Side-chain swaps in a minibinder against a Halomonas DUF952 protein

The target was a DUF952 domain-containing protein from Halomonas.

Target sequence, possibly one domain of the protein: MHLYRVITMANWRKAQSQGYVPRCGNDHRADCVHLNVNEAVAFSANRYFTLEEVPVVIEVDITGFKDKIEWRTPTQDQPWQKPRAHIAHIPLSAVIAMRVLEYREDAFF

Starting minibinder sequence: MTRAQIIRLLIILKGLKRQLDRFQREGRNDGITQGVRRASNEVVRVLRPYLSLEEIQRVLRSN

Backbone model:
């Protein structure tokens, strides 16, 4: 099963260097790692990222920590499940693909 | 676009990014924050024919 996360290009490069994806501020506050279903990727990118940060989406194979995923219920403005992983970091070895998000007509997709 | 216009937009962009950094430190991500983020992205988009993303990033990192 695959989940997704939007990160900056800088943090993608850091992940490649250190072997794991850095936590963001929301991860530190919640003491867990936030992930997205595919339907939430564009929303997340547009809500948290700027164009010059060069946001990328990474595809994460959760097989190694599937039992540590908390599935939060959809909300009115986020009508999809909101997974978060109770792990310290997403290991780089779990990342199976990366794509640079496109920006057109004032939004990422 | 003239050099003076580009410089003016870069000054505006730095101001918008400082606001976004403050909002992030405060844990704020409301409609005003989202509006400032959208404005920042539109300034970057207008600058992109004249400056690479790397050049823009370098300006934003400089004090």
């Amino acid at each position: 099963m695959h989940l997704y996360r939007v990160i900056t290009m800088a943090n993608w490069r850091k992940a490649q260097s250190q072997g794991y994806v850095p936590r963001c501020g929301n991860d530190h506050r919640a003491d867990c790692v936030h992930l997205n279903v595919n339907e939430a990727v564009a929303f997340s990118a547009n809500r948290y990222f700027t164009l010059e940060e060069v946001p990328v989406v990474i595809e994460v194979d959760i097989t190694g920590f599937k039992d540590k995923i908390e599935w939060r219920t959809p909300t009115q403005d986020q009508p999809w499940q909101k997974p978060r992983a109770h792990i310290a970091h997403i290991p780089l070895s779990a990342v199976i693909a990366m794509r640079v998000l496109e920006y057109r007509e004032d939004a990422f997709f | 676009m003239t050099r003076a216009q580009i410089i003016r937009l870069l000054i505006i962009l730095k101001g918008l990014k400082r606001q976004l950094d403050r909002f992030q430190r405060e844990g704020r991500n409301d409609g005003i924050t989202q509006g400032v983020r959208r404005a920042s992205n539109e300034v970057v988009r207008v600058l992109r024919p004249y400056l690479s993303l790397e050049e823009i990033q370098r300006v934003l990192r400089s004090n």

Every structure and every effect on binding described here was computed rather than measured.

The first design carried R38P, in the binder's second helix, where the arginine had no steady contact with the target. It was strongly disfavored by the calculation, and no reliable bound arrangement emerged. Proline cannot donate a backbone hydrogen bond, so it probably distorted the helix.

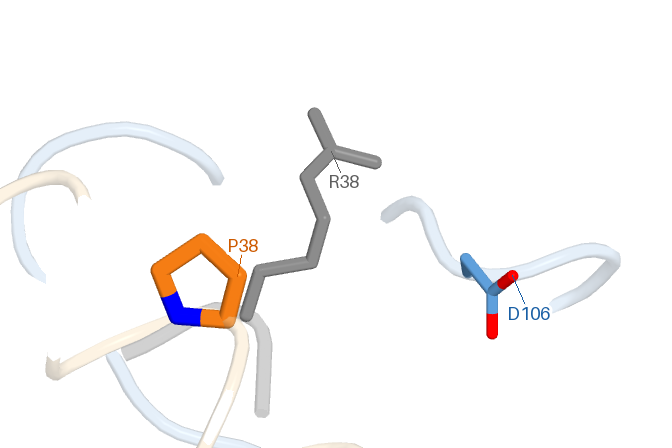
Binder swap R38P near target D106, with the old side chain in gray, the new one in orange and the target residue in blue. Throughout, dashed lines are the polar contacts of just the one model drawn; a bond that most other predictions lack is treated as absent in the text.

The next design combined N29L and R38Y. Binder N29, in a loop, had hydrogen-bonded through its backbone to target R47, while R38 had no regular partner. By the model, this design was far less likely to bind than the starting sequence, and it could not be placed with confidence. Leucine may have changed the shape of the loop, but the effects of the two swaps could not be separated.

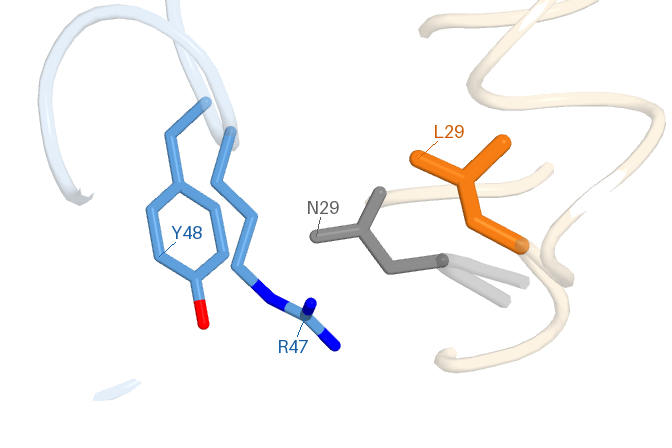
Binder swap N29L, laid onto the earlier design's pose, with target R47 and Y48.

K17R replaced a lysine in the binder's first helix that lay against target E52 and formed a salt bridge with it. The calculation favored the swap, and this design became the parent sequence. The arginine formed salt bridges with both target E52 and E53, suggesting that its broad guanidinium group suited the adjacent carboxylates. Elsewhere, binder N41 lost its packing against target L51, as did binder V44 against target E52. Binder E42 gave up a hydrogen bond to target Y103 and came near the like-charged target D106.

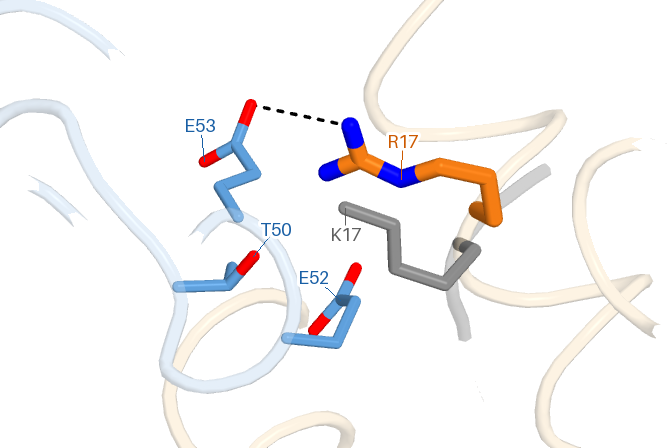
Binder swap K17R with target T50, E52 and E53.

R8T changed a first-helix arginine that made no lasting contact with the target. Predicted binding was about the same, and the parent sequence was kept. The threonine also stayed clear of the target, which probably explained the tolerance.

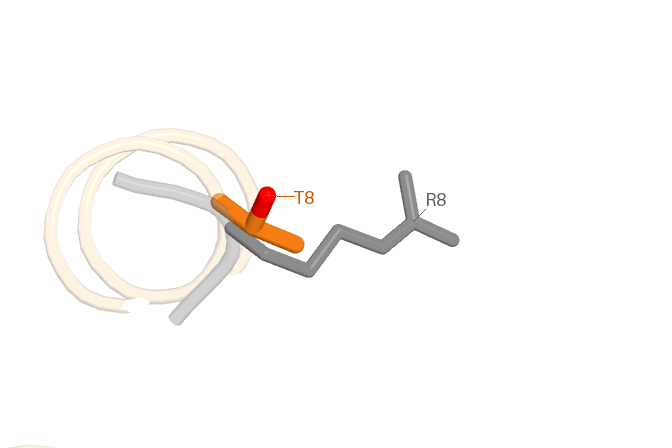
Binder swap R8T, with no target residue close enough to be drawn.

E42Y and L60S were then made together. Binder E42, in the second helix, sat near target D106, and binder L60, in the third, rested against target E52. The pair was heavily disfavored by the calculation, which found no dependable pose. Serine may have been too small to replace the leucine's packing, although the tyrosine could also have contributed.

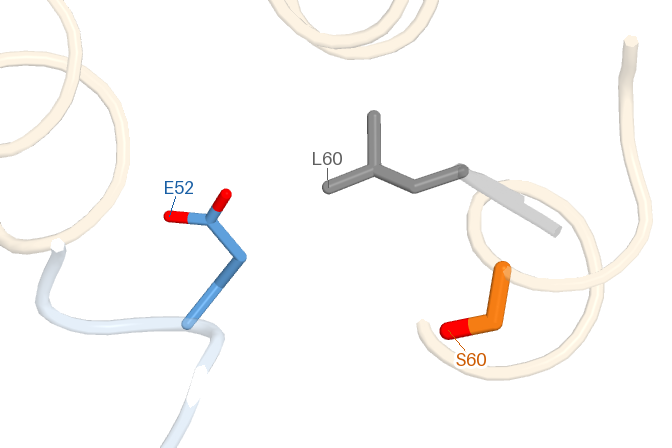
Binder swap L60S, laid onto the earlier design's pose, with target E52.

Another design paired N29W with L60Y. In the parent sequence, binder N29 hydrogen-bonded to the backbone of target R47 and touched target Y48, while binder L60 met target E52. The model rated the design much less likely to bind and left its position on the target uncertain. Either aromatic side chain might have been too bulky for its site.

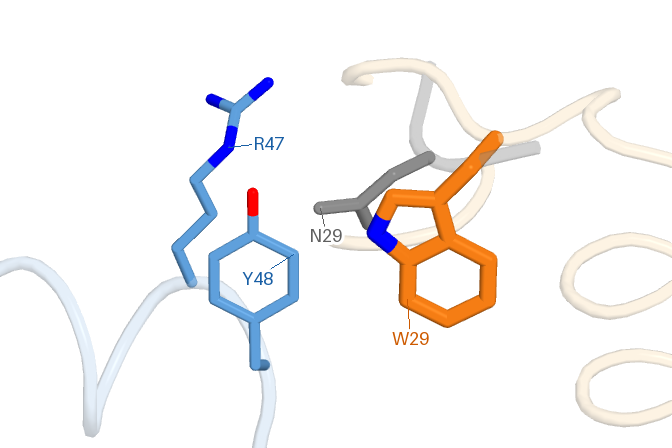
Binder swap N29W, laid onto the earlier design's pose, with target R47 and Y48.

R37W replaced a second-helix arginine that lay along target R47, Y48, F49 and T50 and hydrogen-bonded to the backbone of R47. The swap was disfavored by the calculation and was not kept. The tryptophan packed instead against target N46 and F108 and bonded to the backbone of target F49. Nearby contacts shifted too: binder N29 traded target Y48 for R47, binder N41 traded packing on target T50 for L51, and binder R38 reached target D106. A flexible arginine apparently followed this stretch of the target better than a rigid indole did.

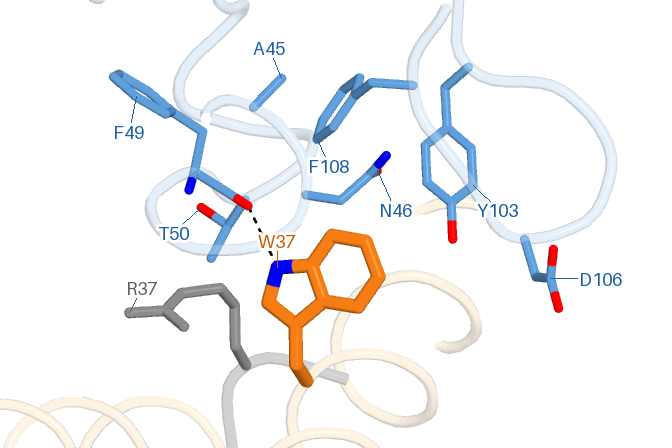
Binder swap R37W with target A45, N46, F49, T50, Y103, D106 and F108.

V44H and R61F came next, in one design. Binder V44, in the second helix, touched target L51, and binder R61, in the third, had no steady partner. By the model, the design was far more likely to bind, and it became the parent sequence, with K17R retained. Binder H44 packed against target L51 and E52 and hydrogen-bonded to E52, while binder F61 lay against the same glutamate. Binder N41 regained its packing on target L51, binder L53 met target V54, and binder E42 was no longer close to target D106. The two rings probably enclosed E52 more fully while giving its carboxylate a polar partner, but this design did not separate their contributions.

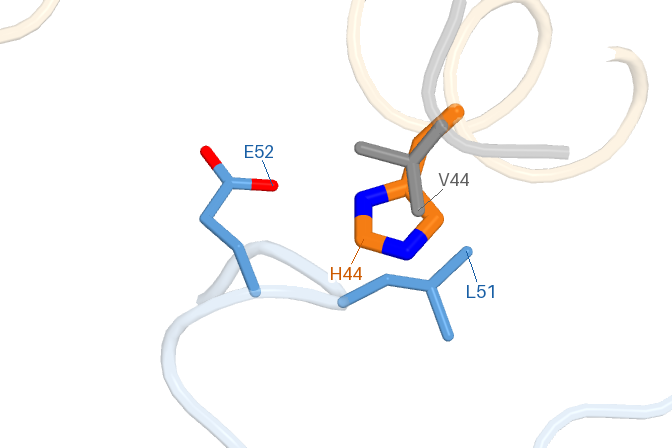
Binder swap V44H with target L51 and E52.

Q24E was then combined with L60A. Binder Q24, in the first helix, only grazed target R29, and binder L60 still rested on target E52. The calculation strongly disfavored the combination. Binder E24 formed a salt bridge with target R29, but A60 had no steady contact, and binder H44 lost its hydrogen bond to target E52. Looser packing around that glutamate seemed the likelier cause, though this design alone could not establish it.

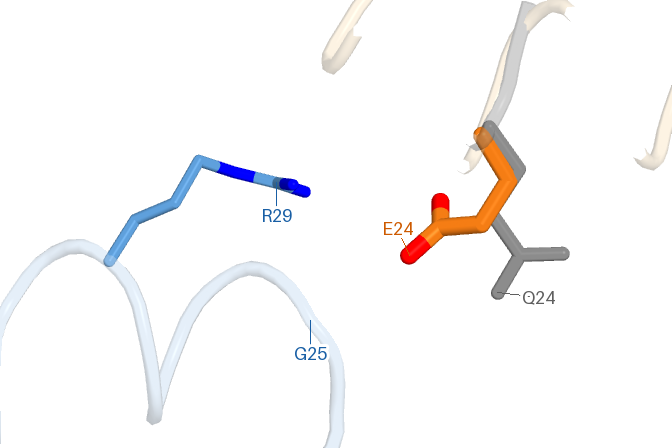
Binder swap Q24E with target G25 and R29.

R18Q removed a positive charge from the first helix, at a position with no regular target contact. The design was neither favored nor disfavored by the calculation, so the parent sequence stood. The glutamine found no partner either, consistent with a position outside the interface.

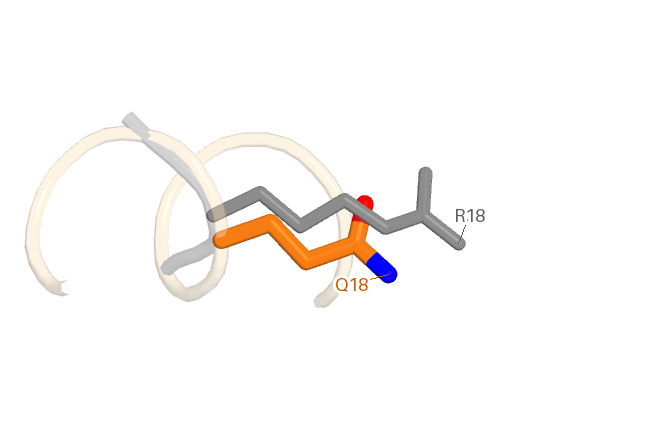
Binder swap R18Q, with no target residue close enough to be drawn.

H44N replaced the binder histidine that lay against target L51 and E52 and hydrogen-bonded to E52. This design was much less likely to bind, by the model. The asparagine kept both the hydrogen bond and the L51 contact but no longer packed against E52. The hydrogen bond alone thus appeared insufficient, and the surface of the imidazole ring probably mattered as well.

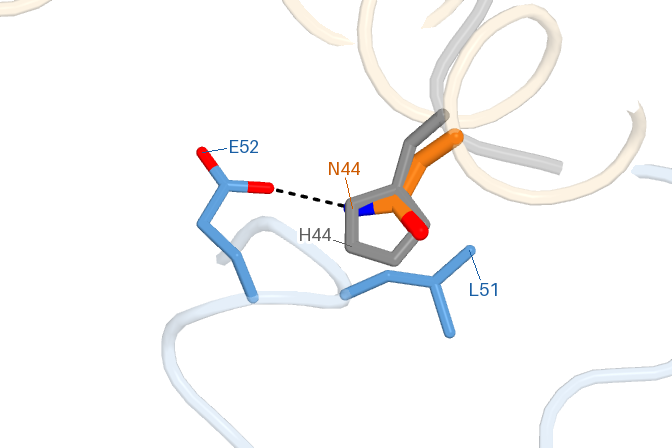
Binder swap H44N with target L51 and E52.

R17M changed the binder arginine that, in the current parent sequence, hydrogen-bonded to target T50 and formed a salt bridge with target E52. The calculation disfavored it by a wide margin. Methionine lay against E52 but made neither polar interaction. Binder N29 also lost its contact with target Y48, while binder E42 gained one with target D106. A long side chain without a charged, hydrogen-bonding tip seemed inadequate here.

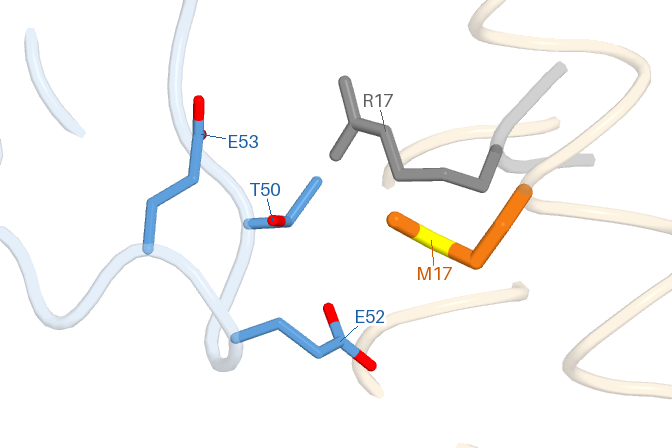
Binder swap R17M with target T50, E52 and E53.

Q24E was next made alone, at the glutamine that brushed target R29. The model judged it about as likely to bind as the parent sequence, which was retained. Binder E24 formed a salt bridge with R29 and hydrogen-bonded to it through its own backbone. Such pairs at the rim of an interface may gain little because water competes for them. The neutral result also pointed to L60A as the source of the large predicted loss in the earlier double swap.

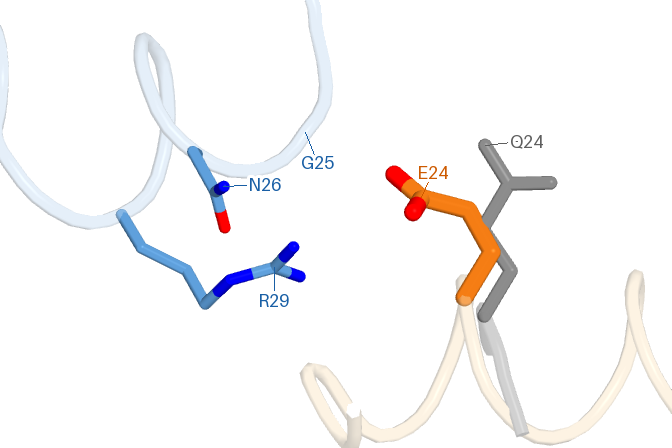
Binder swap Q24E with target G25, N26 and R29.

R17Q and R18Q were made together. Binder R17 engaged target T50 and E52, whereas R18 had no steady partner. The design was strongly disfavored by the calculation. Neither glutamine held a contact with the target, and binder L53 parted from target V54. Since R18Q alone had been neutral, the loss most likely came from position 17, where glutamine was both shorter than arginine and uncharged.

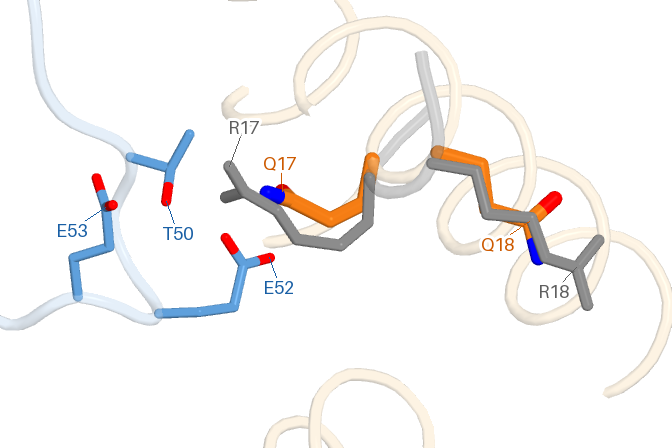
Binder swaps R17Q and R18Q with target T50, E52 and E53.

Q24A was paired with G27K, in the loop after the binder's first helix. Both original residues made only glancing contact with target R29. The predicted likelihood of binding was essentially unchanged, and neither swap was carried forward. The alanine had no steady contact, while the lysine lay against R29, bringing two positive charges together. Packing and repulsion may have offset each other, or this edge may simply have mattered little.

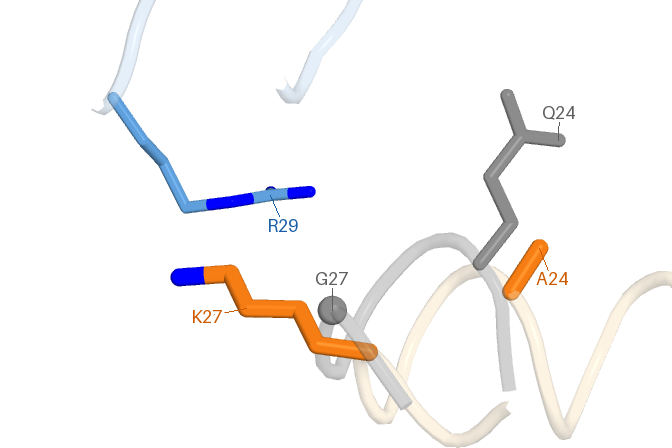
Binder swaps G27K and Q24A with target R29.

Q24Y put an aromatic ring in place of the same glutamine at the fringe of target R29. The calculation showed no clear preference, and the parent sequence remained. The tyrosine lay on target G25 and hydrogen-bonded to its backbone, while binder E42 again approached the like charge of target D106. With glutamate, alanine and tyrosine all tolerated, binder position 24 appeared to contribute little.

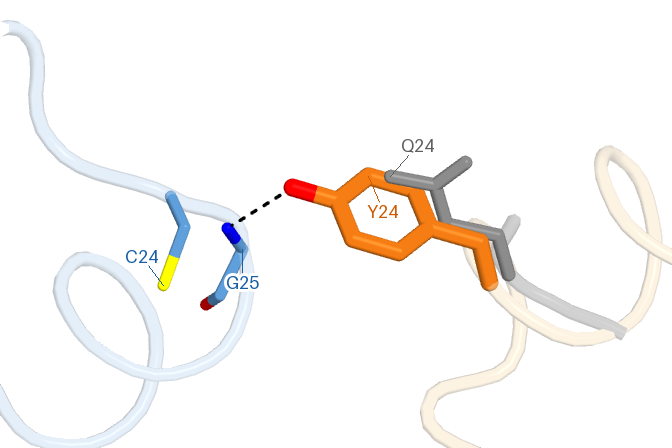
Binder swap Q24Y with target C24 and G25.

S40K and N41Y changed neighbors in the second helix. Binder S40 lightly touched target T50 and E52, while binder N41 nestled against target T50, L51 and Y103 and hydrogen-bonded to the backbone of L51. By the model, the design was far less likely to bind, and no convincing complex was obtained. The larger side chains may have crowded a close-fitting site, but neither swap was tested alone.

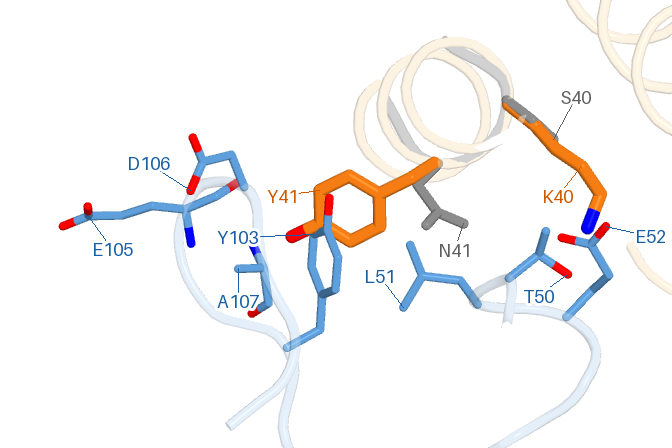
Binder swaps N41Y and S40K, laid onto the earlier design's pose, with target T50, L51, E52, Y103, E105, D106 and A107.

The best design overall carried K17R, V44H and R61F. It was strongly favored over the starting sequence by the calculation, and its interface was predicted with confidence.

Final minibinder sequence: MTRAQIIRLLIILKGLRRQLDRFQREGRNDGITQGVRRASNEVHRVLRPYLSLEEIQRVLFSN

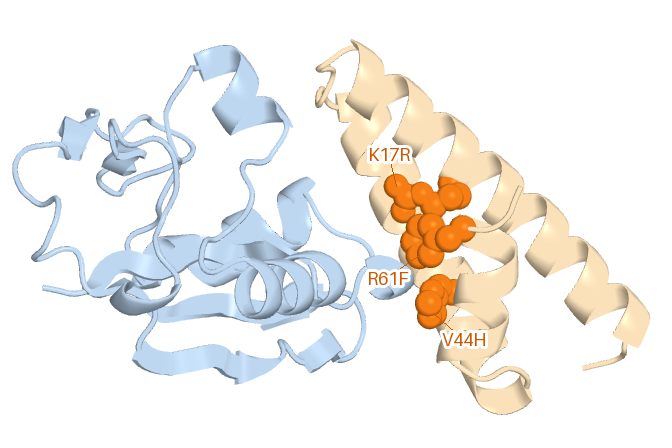
The whole final complex, with the target in pale blue, the binder in pale orange and the side chains changed by K17R, V44H and R61F as orange spheres.

The predictions favored a binder that surrounded target E52 from all three helices. Arginine at binder position 17 supplied a salt bridge to it and a hydrogen bond to target T50, and was preferred to lysine, methionine and glutamine. Histidine at binder position 44 supplied both packing and a hydrogen bond, and leucine at 60 added nonpolar bulk. Binder F61 also lay against E52, although its separate value was not established, and binder Q57, never varied, bonded to that residue's backbone.

Alongside this cluster, the predictions preferred arginine to tryptophan at binder position 37, against target R47 through T50. The small polar binder residues N29, at target Y48, and N41, at target T50, L51 and Y103, also seemed worth keeping, though they were changed only in double swaps. Untested contacts completed the interface: binder Q34 with target R47, binder R45 with the backbone of target E105, and binder L53 with target V54. Swaps at binder positions 8, 18, 24 and 27 made little predicted difference. The changes to avoid, by the model, were removing the charge at 17, shrinking the side chain at 44 or 60, placing proline in the second helix and, less certainly, adding bulk at 29, 40 or 41.